Mutating a minibinder against FtsZ-localized protein A

The starting design is a 79-residue, three-helix minibinder set against the GST N-terminal domain of FtsZ-localized protein A from Caulobacter vibrioides. Every structure here, and every gain, loss or tie, is computed rather than measured.

Target: VERTLHHFPLDPASRQVRLALGEKRLPFVEMQVRYWEMPPEFTSLNPSGMPPVLVETKHQRNLVICETRAILEHIEETETEPP

Starting design: MYEEFRKEADEALKKYGGSDEEIKALAREAAKWFRKMIKLAEDGVEKLSEKELKRFYSYEKKFLTTSKQLKREYDARNN

Here is the predicted structure of the unmutated complex.
């Protein structure tokens, strides 16, 4: 599973998700988003234009999770250490 | 990292320095709100109290509103 976290370092919700991924030792790539510039590639991903957004790619399928609580529940449900 | 964001605000002001006064005023206002976000969060976003979080999000809303207006006005002049 490839994981990309679209985030902004000053955003508290972004930091919460980033820390949750680290706590579960789930590998991910950080992609900092200048969301105030409304980049088309990000607003296409999340029409609200707000980080965080977690994208997981598995077998050429993308799962895009845009809401902070949904992202955190998803992370909690992901099988990892510690089980 | 916070120094990088402070430089970001300064560079944004330079970017719009050749624009008309309406655009420059929007850029200065956006930079003002962004700097307030940086200042509030500079010791760590995880350390913000509930009241400080509300204030952060208030600044962010103003920053985003101003930035969207700036983009709209800039695009209208360069389209």
């Amino acid at each position: 599973v490839e994981r990309t976290l679209h985030h902004f370092p000053l955003d508290p919700a972004s930091r919460q998700v980033r820390l949750a991924l680290g706590e579960k030792r789930l590998p991910f790539v950080e992609m900092q988003v200048r969301y105030w510039e409304m980049p088309p590639e990000f607003t296409s991903l999340n029409p609200s234009g707000m980080p965080p957004v977690l994208v997981e790619t598995k077998h050429q399928r993308n799962l895009v999770i845009c809401e902070t609580r949904a992202i955190l529940e998803h992370i909690e449900e992901t099988e990892t250490e510690p089980p | 990292m916070y120094e990088e964001f402070r430089k970001e605000a300064d560079e944004a002001l330079k970017k719009y320095g050749g624009s008309d006064e309406e655009i420059k005023a929007l850029a200065r206002e956006a930079a003002k709100w962004f700097r307030k976000m940086i200042k509030l969060a500079e010791d760590g976003v995880e350390k913000l109290s509930e009241k400080e979080l509300k204030r952060f999000y208030s600044y962010e809303k103003k920053f985003l509103t101003t930035s969207k207006q700036l983009k709209r006005e800039y695009d209208a002049r360069n389209n």

The binder's third helix runs from target Pro12 past Tyr35 and Trp36 to Met38. Its first helix covers target Phe8, Pro9 and Leu10, and salt bridges reach target Arg15 and Arg34. Each round mutates the template, meaning the best design so far, and only improvements are kept.

Round 1 changes serine 67 to valine in helix 3, where the serine grazes target Trp36. Computed binding holds level. Valine rests more fully against the ring, apparently to little benefit.

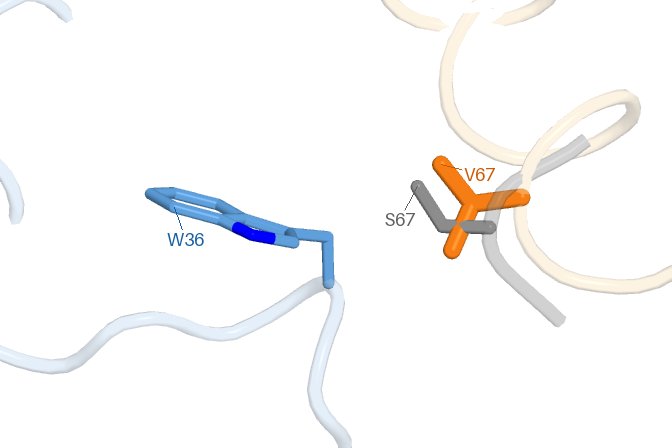
Serine 67 to valine beside target Trp36, with the old side chain gray, the new one orange and the target blue. Throughout, dashed lines are the polar contacts of just the one model drawn; the discussion ignores those that don't recur across predictions.

Round 2 mutates phenylalanine 34 to tyrosine in helix 2, against target Phe8 and Trp36. The modelled interface is about as good as before. The more polar ring keeps Phe8 and gives up Trp36 without evident cost.

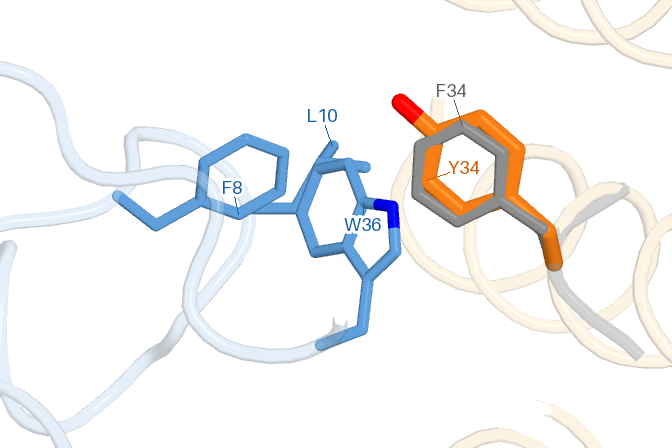
Phenylalanine 34 to tyrosine, with target Phe8, Leu10 and Trp36.

In round 3, lysine 68 to glutamate reverses a helix 3 charge lying against target Met38. Computed binding goes down. Glutamate only brushes Met38, suggesting that lysine's longer hydrocarbon stem provides useful packing.

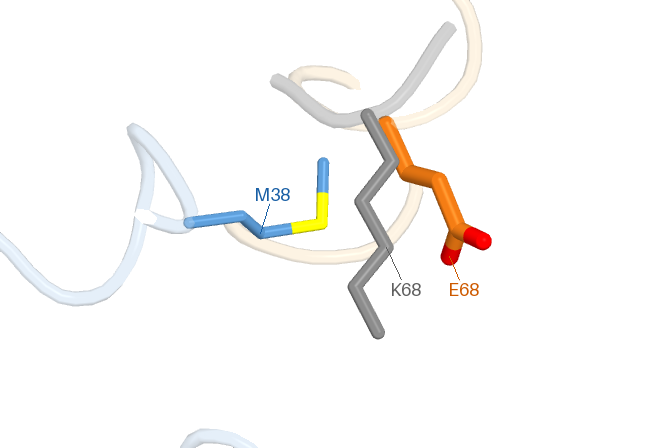
Lysine 68 to glutamate, with target Met38.

Round 4 takes glutamine 69 to glutamate, at a helix 3 site with no lasting target contact. The design is about as likely to bind, by the model. Glutamate also stays clear of the target, which probably explains the tolerance.

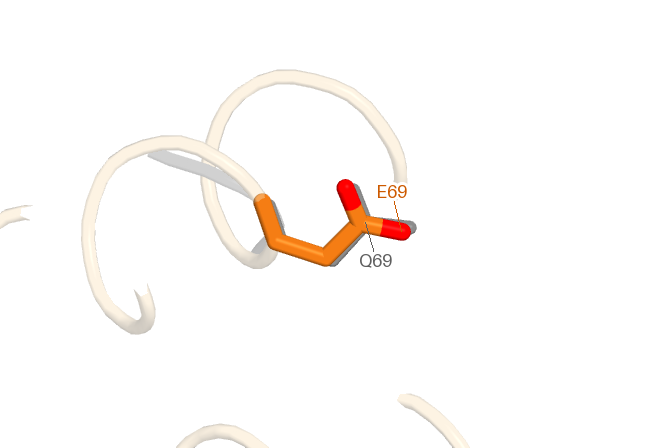
Glutamine 69 to glutamate, with no target residue near enough to draw.

Round 5 changes valine 45 to isoleucine, in a loop touching target Leu10, Pro12 and Arg15. Computed binding scarcely moves. Isoleucine loses Pro12, and binder Glu46 loses its salt bridge to target Arg15. New contacts elsewhere may compensate.

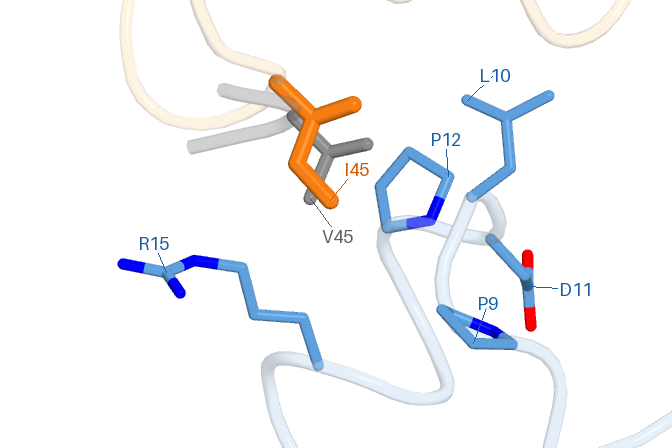
Valine 45 to isoleucine, with target Leu10, Pro12 and Arg15.

Round 6, tyrosine 57 to glutamate, replaces a helix 3 ring resting on target Pro12. The modelled interface neither improves nor deteriorates appreciably. Glutamate finds no steady partner, so the ring seems dispensable, perhaps because binder Leu53 and Phe56 also cover that proline.

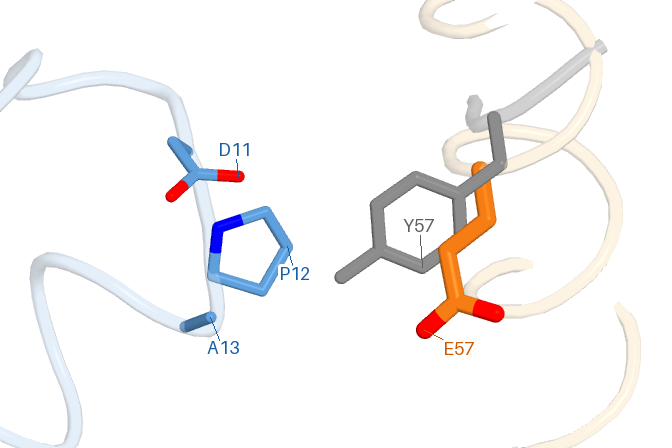
Tyrosine 57 to glutamate, with target Asp11, Pro12 and Ala13.

Round 7 mutates lysine 71 to phenylalanine, where helix 3 meets target Met38. By the model, the design is far less likely to bind. It can no longer be placed reliably, so contacts cannot explain the loss. A rigid ring may be a poor substitute for a flexible, charged chain here.

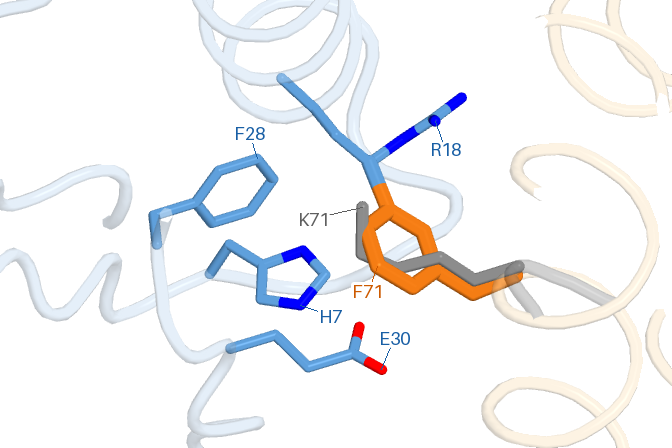
Lysine 71 to phenylalanine, with the old binder overlaid on the new pose near target His7, Arg18, Phe28 and Glu30.

Round 8 takes the same lysine 71 to arginine, next to target Met38. Computed binding is essentially unchanged. Arginine preserves the charge and packing, and its added hydrogen bond to the target Trp36 backbone seems to contribute little.

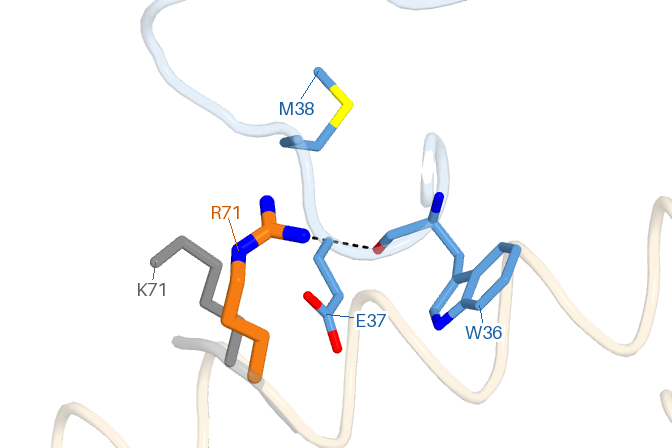
Lysine 71 to arginine, with target Trp36, Glu37 and Met38.

Round 9 pairs glutamate 60 to glutamine with serine 67 to alanine, both in helix 3. The glutamate touches and hydrogen-bonds to target Tyr35 near the like charge of Asp11, while the serine skims target Trp36. Computed binding stays about the same. Glutamine keeps Tyr35 and adds target Met50, and alanine lightly touches target Trp36 and Met38. The pair alone cannot show whether both mutations are neutral or their effects cancel.

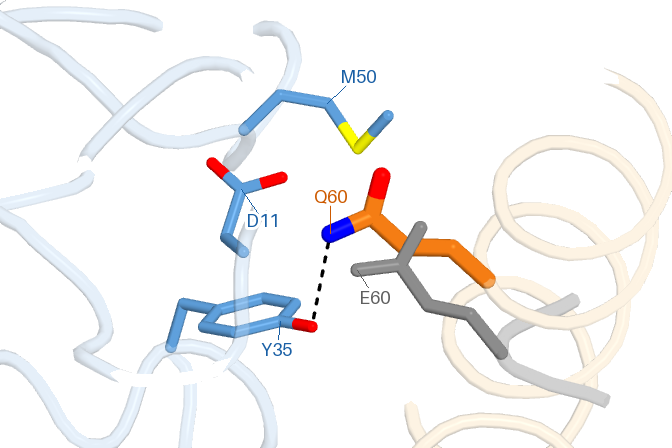
Glutamate 60 to glutamine, with target Asp11, Tyr35 and Met50.

Round 10 changes phenylalanine 5 to leucine in helix 1, over target Phe8, Pro9 and Leu10. The modelled interface holds steady. Leucine lets go of Pro9 but keeps the other two, which apparently suffices.

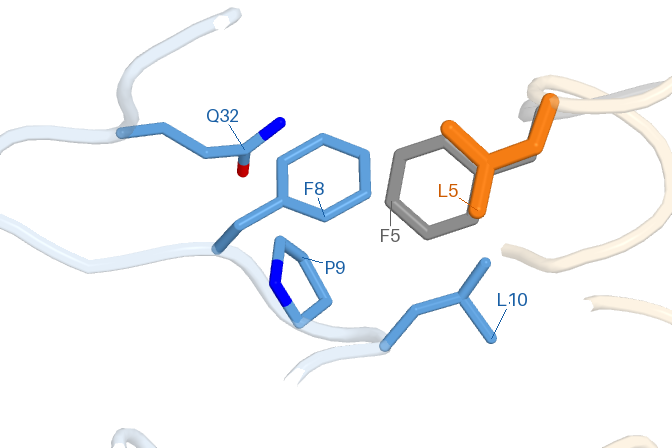
Phenylalanine 5 to leucine, with target Phe8, Pro9, Leu10 and Gln32.

Round 11 makes glutamate 60 to glutamine alone, at the site bonded to target Tyr35 and close to Asp11. Computed binding goes up, and this becomes the template. Glutamine hydrogen-bonds to both residues and leans on target Met50. The likely reason is that a similarly sized neutral amide turns charge repulsion into a hydrogen bond. By comparison, alanine 67 appears to offset this gain in round 9.

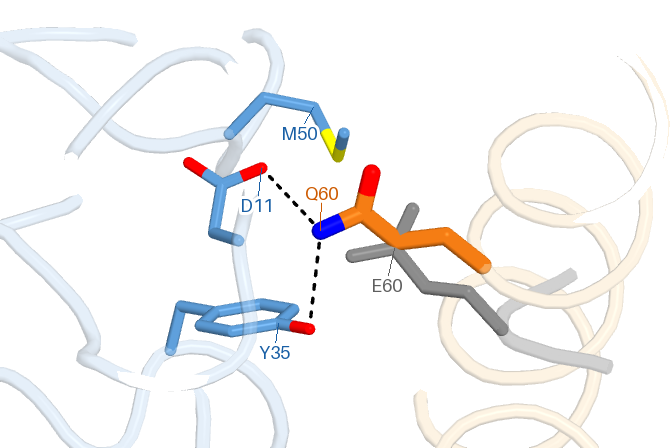
Glutamate 60 to glutamine, among target Asp11, Tyr35 and Met50.

Round 12 combines phenylalanine 34 to methionine with glutamine 69 to arginine. In this template the ring touches target Phe8 and Leu10, and the glutamine has no regular target partner. The modelled interface improves, and both mutations are carried forward. Neither new residue holds a steady target contact, though binder Leu64 gains target Gly49. The contacts offer no clear explanation, and neither mutation can be credited alone.

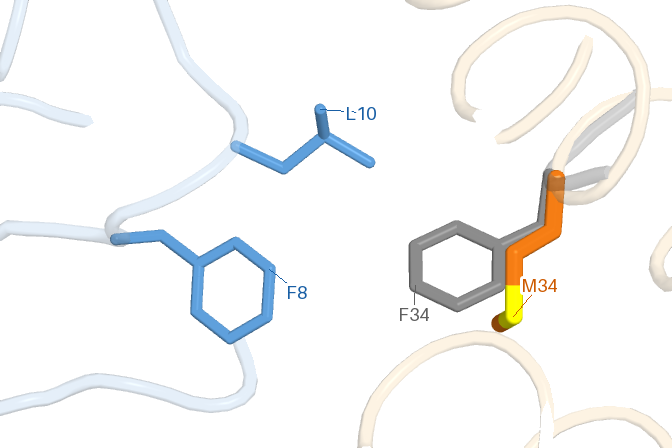
Phenylalanine 34 to methionine, with target Phe8 and Leu10.

Round 13 joins valine 45 to isoleucine with lysine 71 to arginine. The valine sits on target Leu10, Pro12 and Arg15, the lysine on target Met38. Computed binding remains level. Isoleucine covers target Leu10, Asp11 and Pro12, and arginine bonds to the target backbone at Glu37 and Met38. Losing the salt bridge from binder Glu46 may counter these additions.

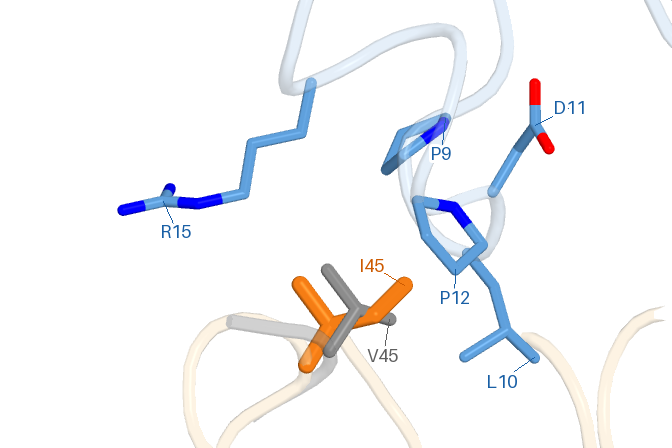
Valine 45 to isoleucine, beside target Leu10, Asp11, Pro12 and Arg15.

Round 14 isolates lysine 71 to arginine, at the contact with target Met38. The model finds it about equally likely to bind. Arginine bonds to the target Glu37 backbone while binder Tyr57 loses its bond to the target Ala13 backbone, possibly an even trade.

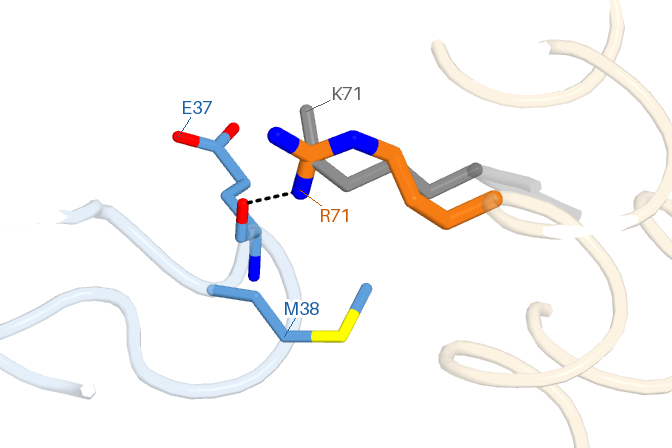
Lysine 71 to arginine, with target Glu37 and Met38.

Round 15 isolates valine 45 to isoleucine, in the loop over target Leu10, Pro12 and Arg15. Computed binding goes up slightly, and the template takes the mutation. Isoleucine here touches only Arg15, and the salt bridge from binder Glu46 disappears, so the contacts do not account for the small gain.

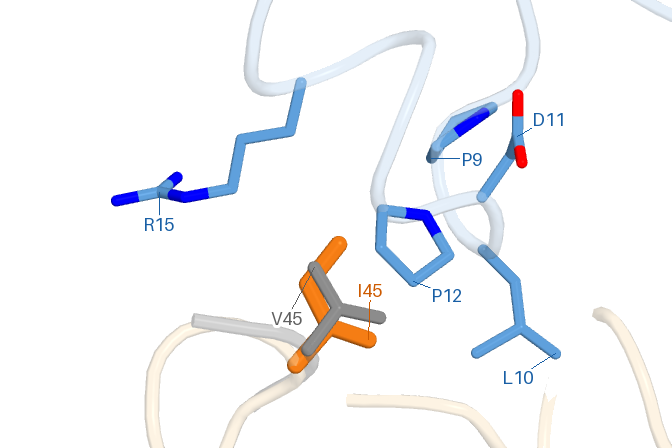
Valine 45 to isoleucine, near target Leu10, Pro12 and Arg15.

Round 16 repeats phenylalanine 5 to leucine, with the ring still on target Phe8, Pro9 and Leu10. The design is more likely to bind, by the model, and becomes the template. Leucine exchanges Pro9 for target Trp36, a contact it lacks in round 10. The intervening mutations may let this branched side chain settle between the target's aromatic rings.

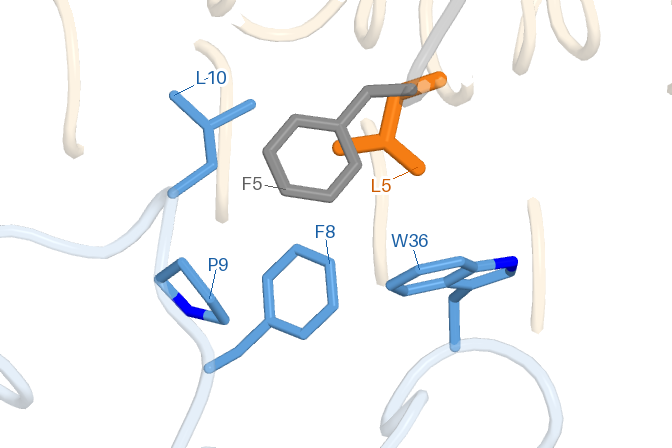
Phenylalanine 5 to leucine, with target Phe8, Pro9, Leu10 and Trp36.

Round 17 applies lysine 71 to arginine to this template, where the lysine still lies along target Met38. Computed binding shows no real change. Arginine keeps that packing and bonds to the target Glu37 backbone, so the two long, positive side chains seem interchangeable.

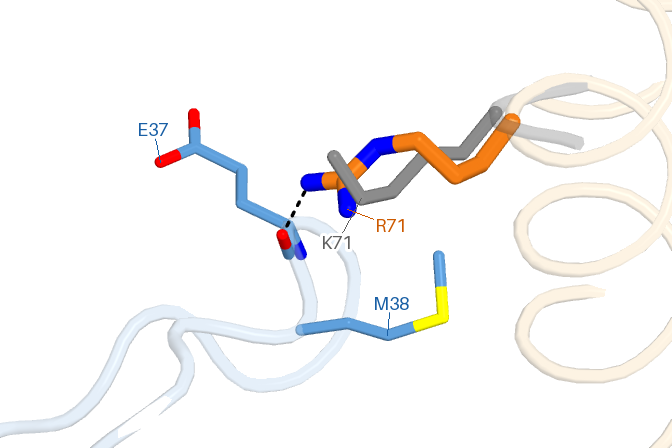
Lysine 71 to arginine, beside target Glu37 and Met38.

Round 18 mutates glutamine 60 to tyrosine, replacing the amide that bonds to target Asp11 and Tyr35 and touches Met50. The modelled interface deteriorates sharply. Tyrosine keeps both hydrogen-bond partners, but the binder shifts, and its Leu5 leaves target Phe8 and Trp36. The ring is probably too bulky for the original arrangement.

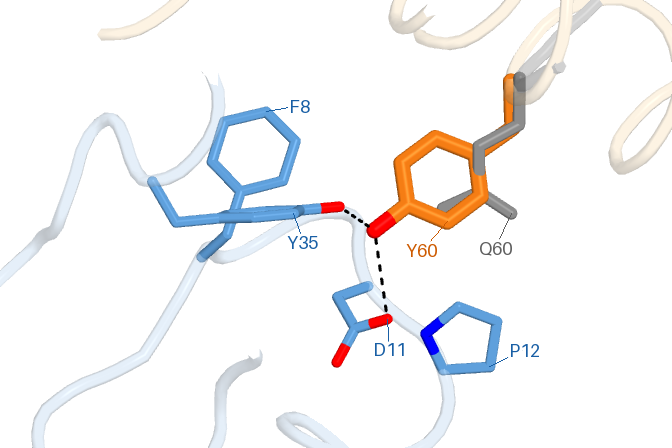
Glutamine 60 to tyrosine, with the old binder overlaid on the new pose near target Phe8, Asp11, Pro12 and Tyr35.

Round 19 shortens glutamate 8 to aspartate in helix 1, where it forms a salt bridge with target Arg34 near the like charge of target Glu37. Computed binding goes down. Aspartate keeps the bridge and is no longer close to Glu37, so the contacts leave the loss unexplained. Its shorter reach may strain the pairing.

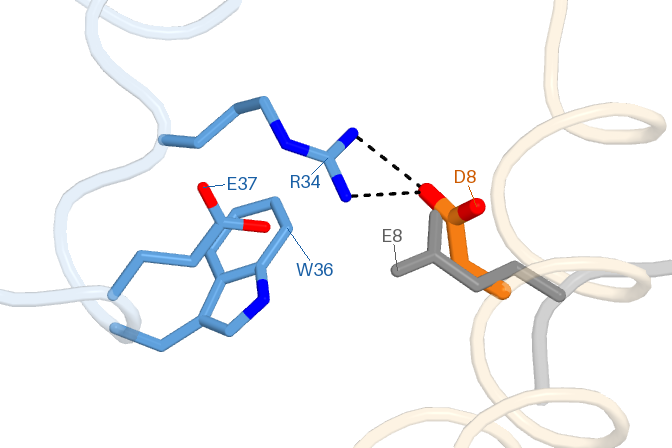
Glutamate 8 to aspartate, with target Arg34, Trp36 and Glu37.

The best design overall is the round 16 template, carrying Leu5, Met34, Ile45, Gln60 and Arg69. Its computed binding is far above that of the start, and its interface is confidently predicted.

Final design: MYEELRKEADEALKKYGGSDEEIKALAREAAKWMRKMIKLAEDGIEKLSEKELKRFYSYQKKFLTTSKRLKREYDARNN

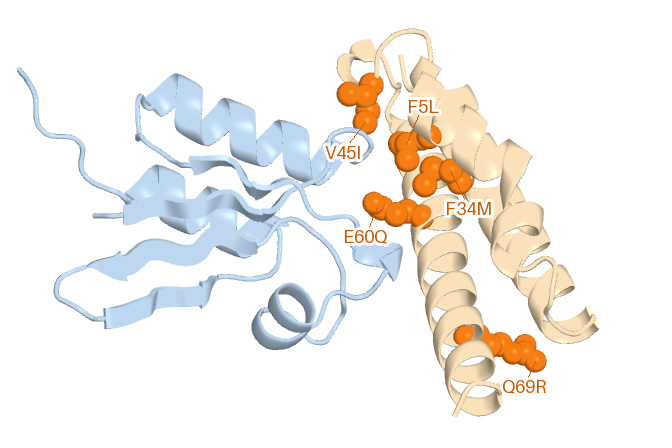
The final complex, with the target pale blue, the binder pale orange and the mutated side chains as orange spheres.

The predictions favor a binder that covers target Phe8, Leu10, Pro12, Tyr35 and Trp36 with hydrophobic side chains. In the final model, binder Leu5 spans Phe8, Leu10 and Trp36. Binder Ile45 and Phe56 cover target Leu10 and Pro12, while binder Phe63 and Leu64 meet target Tyr35.

Among the polar positions, the predictions favor a neutral amide at binder position 60, bonding to target Asp11 and Tyr35, and glutamate at position 8, reaching target Arg34. Beside target Met38 they favor long, positive side chains: lysine at 68, and lysine or arginine at 71. They argue against tyrosine or glutamate at 60, phenylalanine at 71, glutamate at 68 and aspartate at 8. An extra contact alone often leaves computed binding level, and a mutation that is neutral in one template can help in another.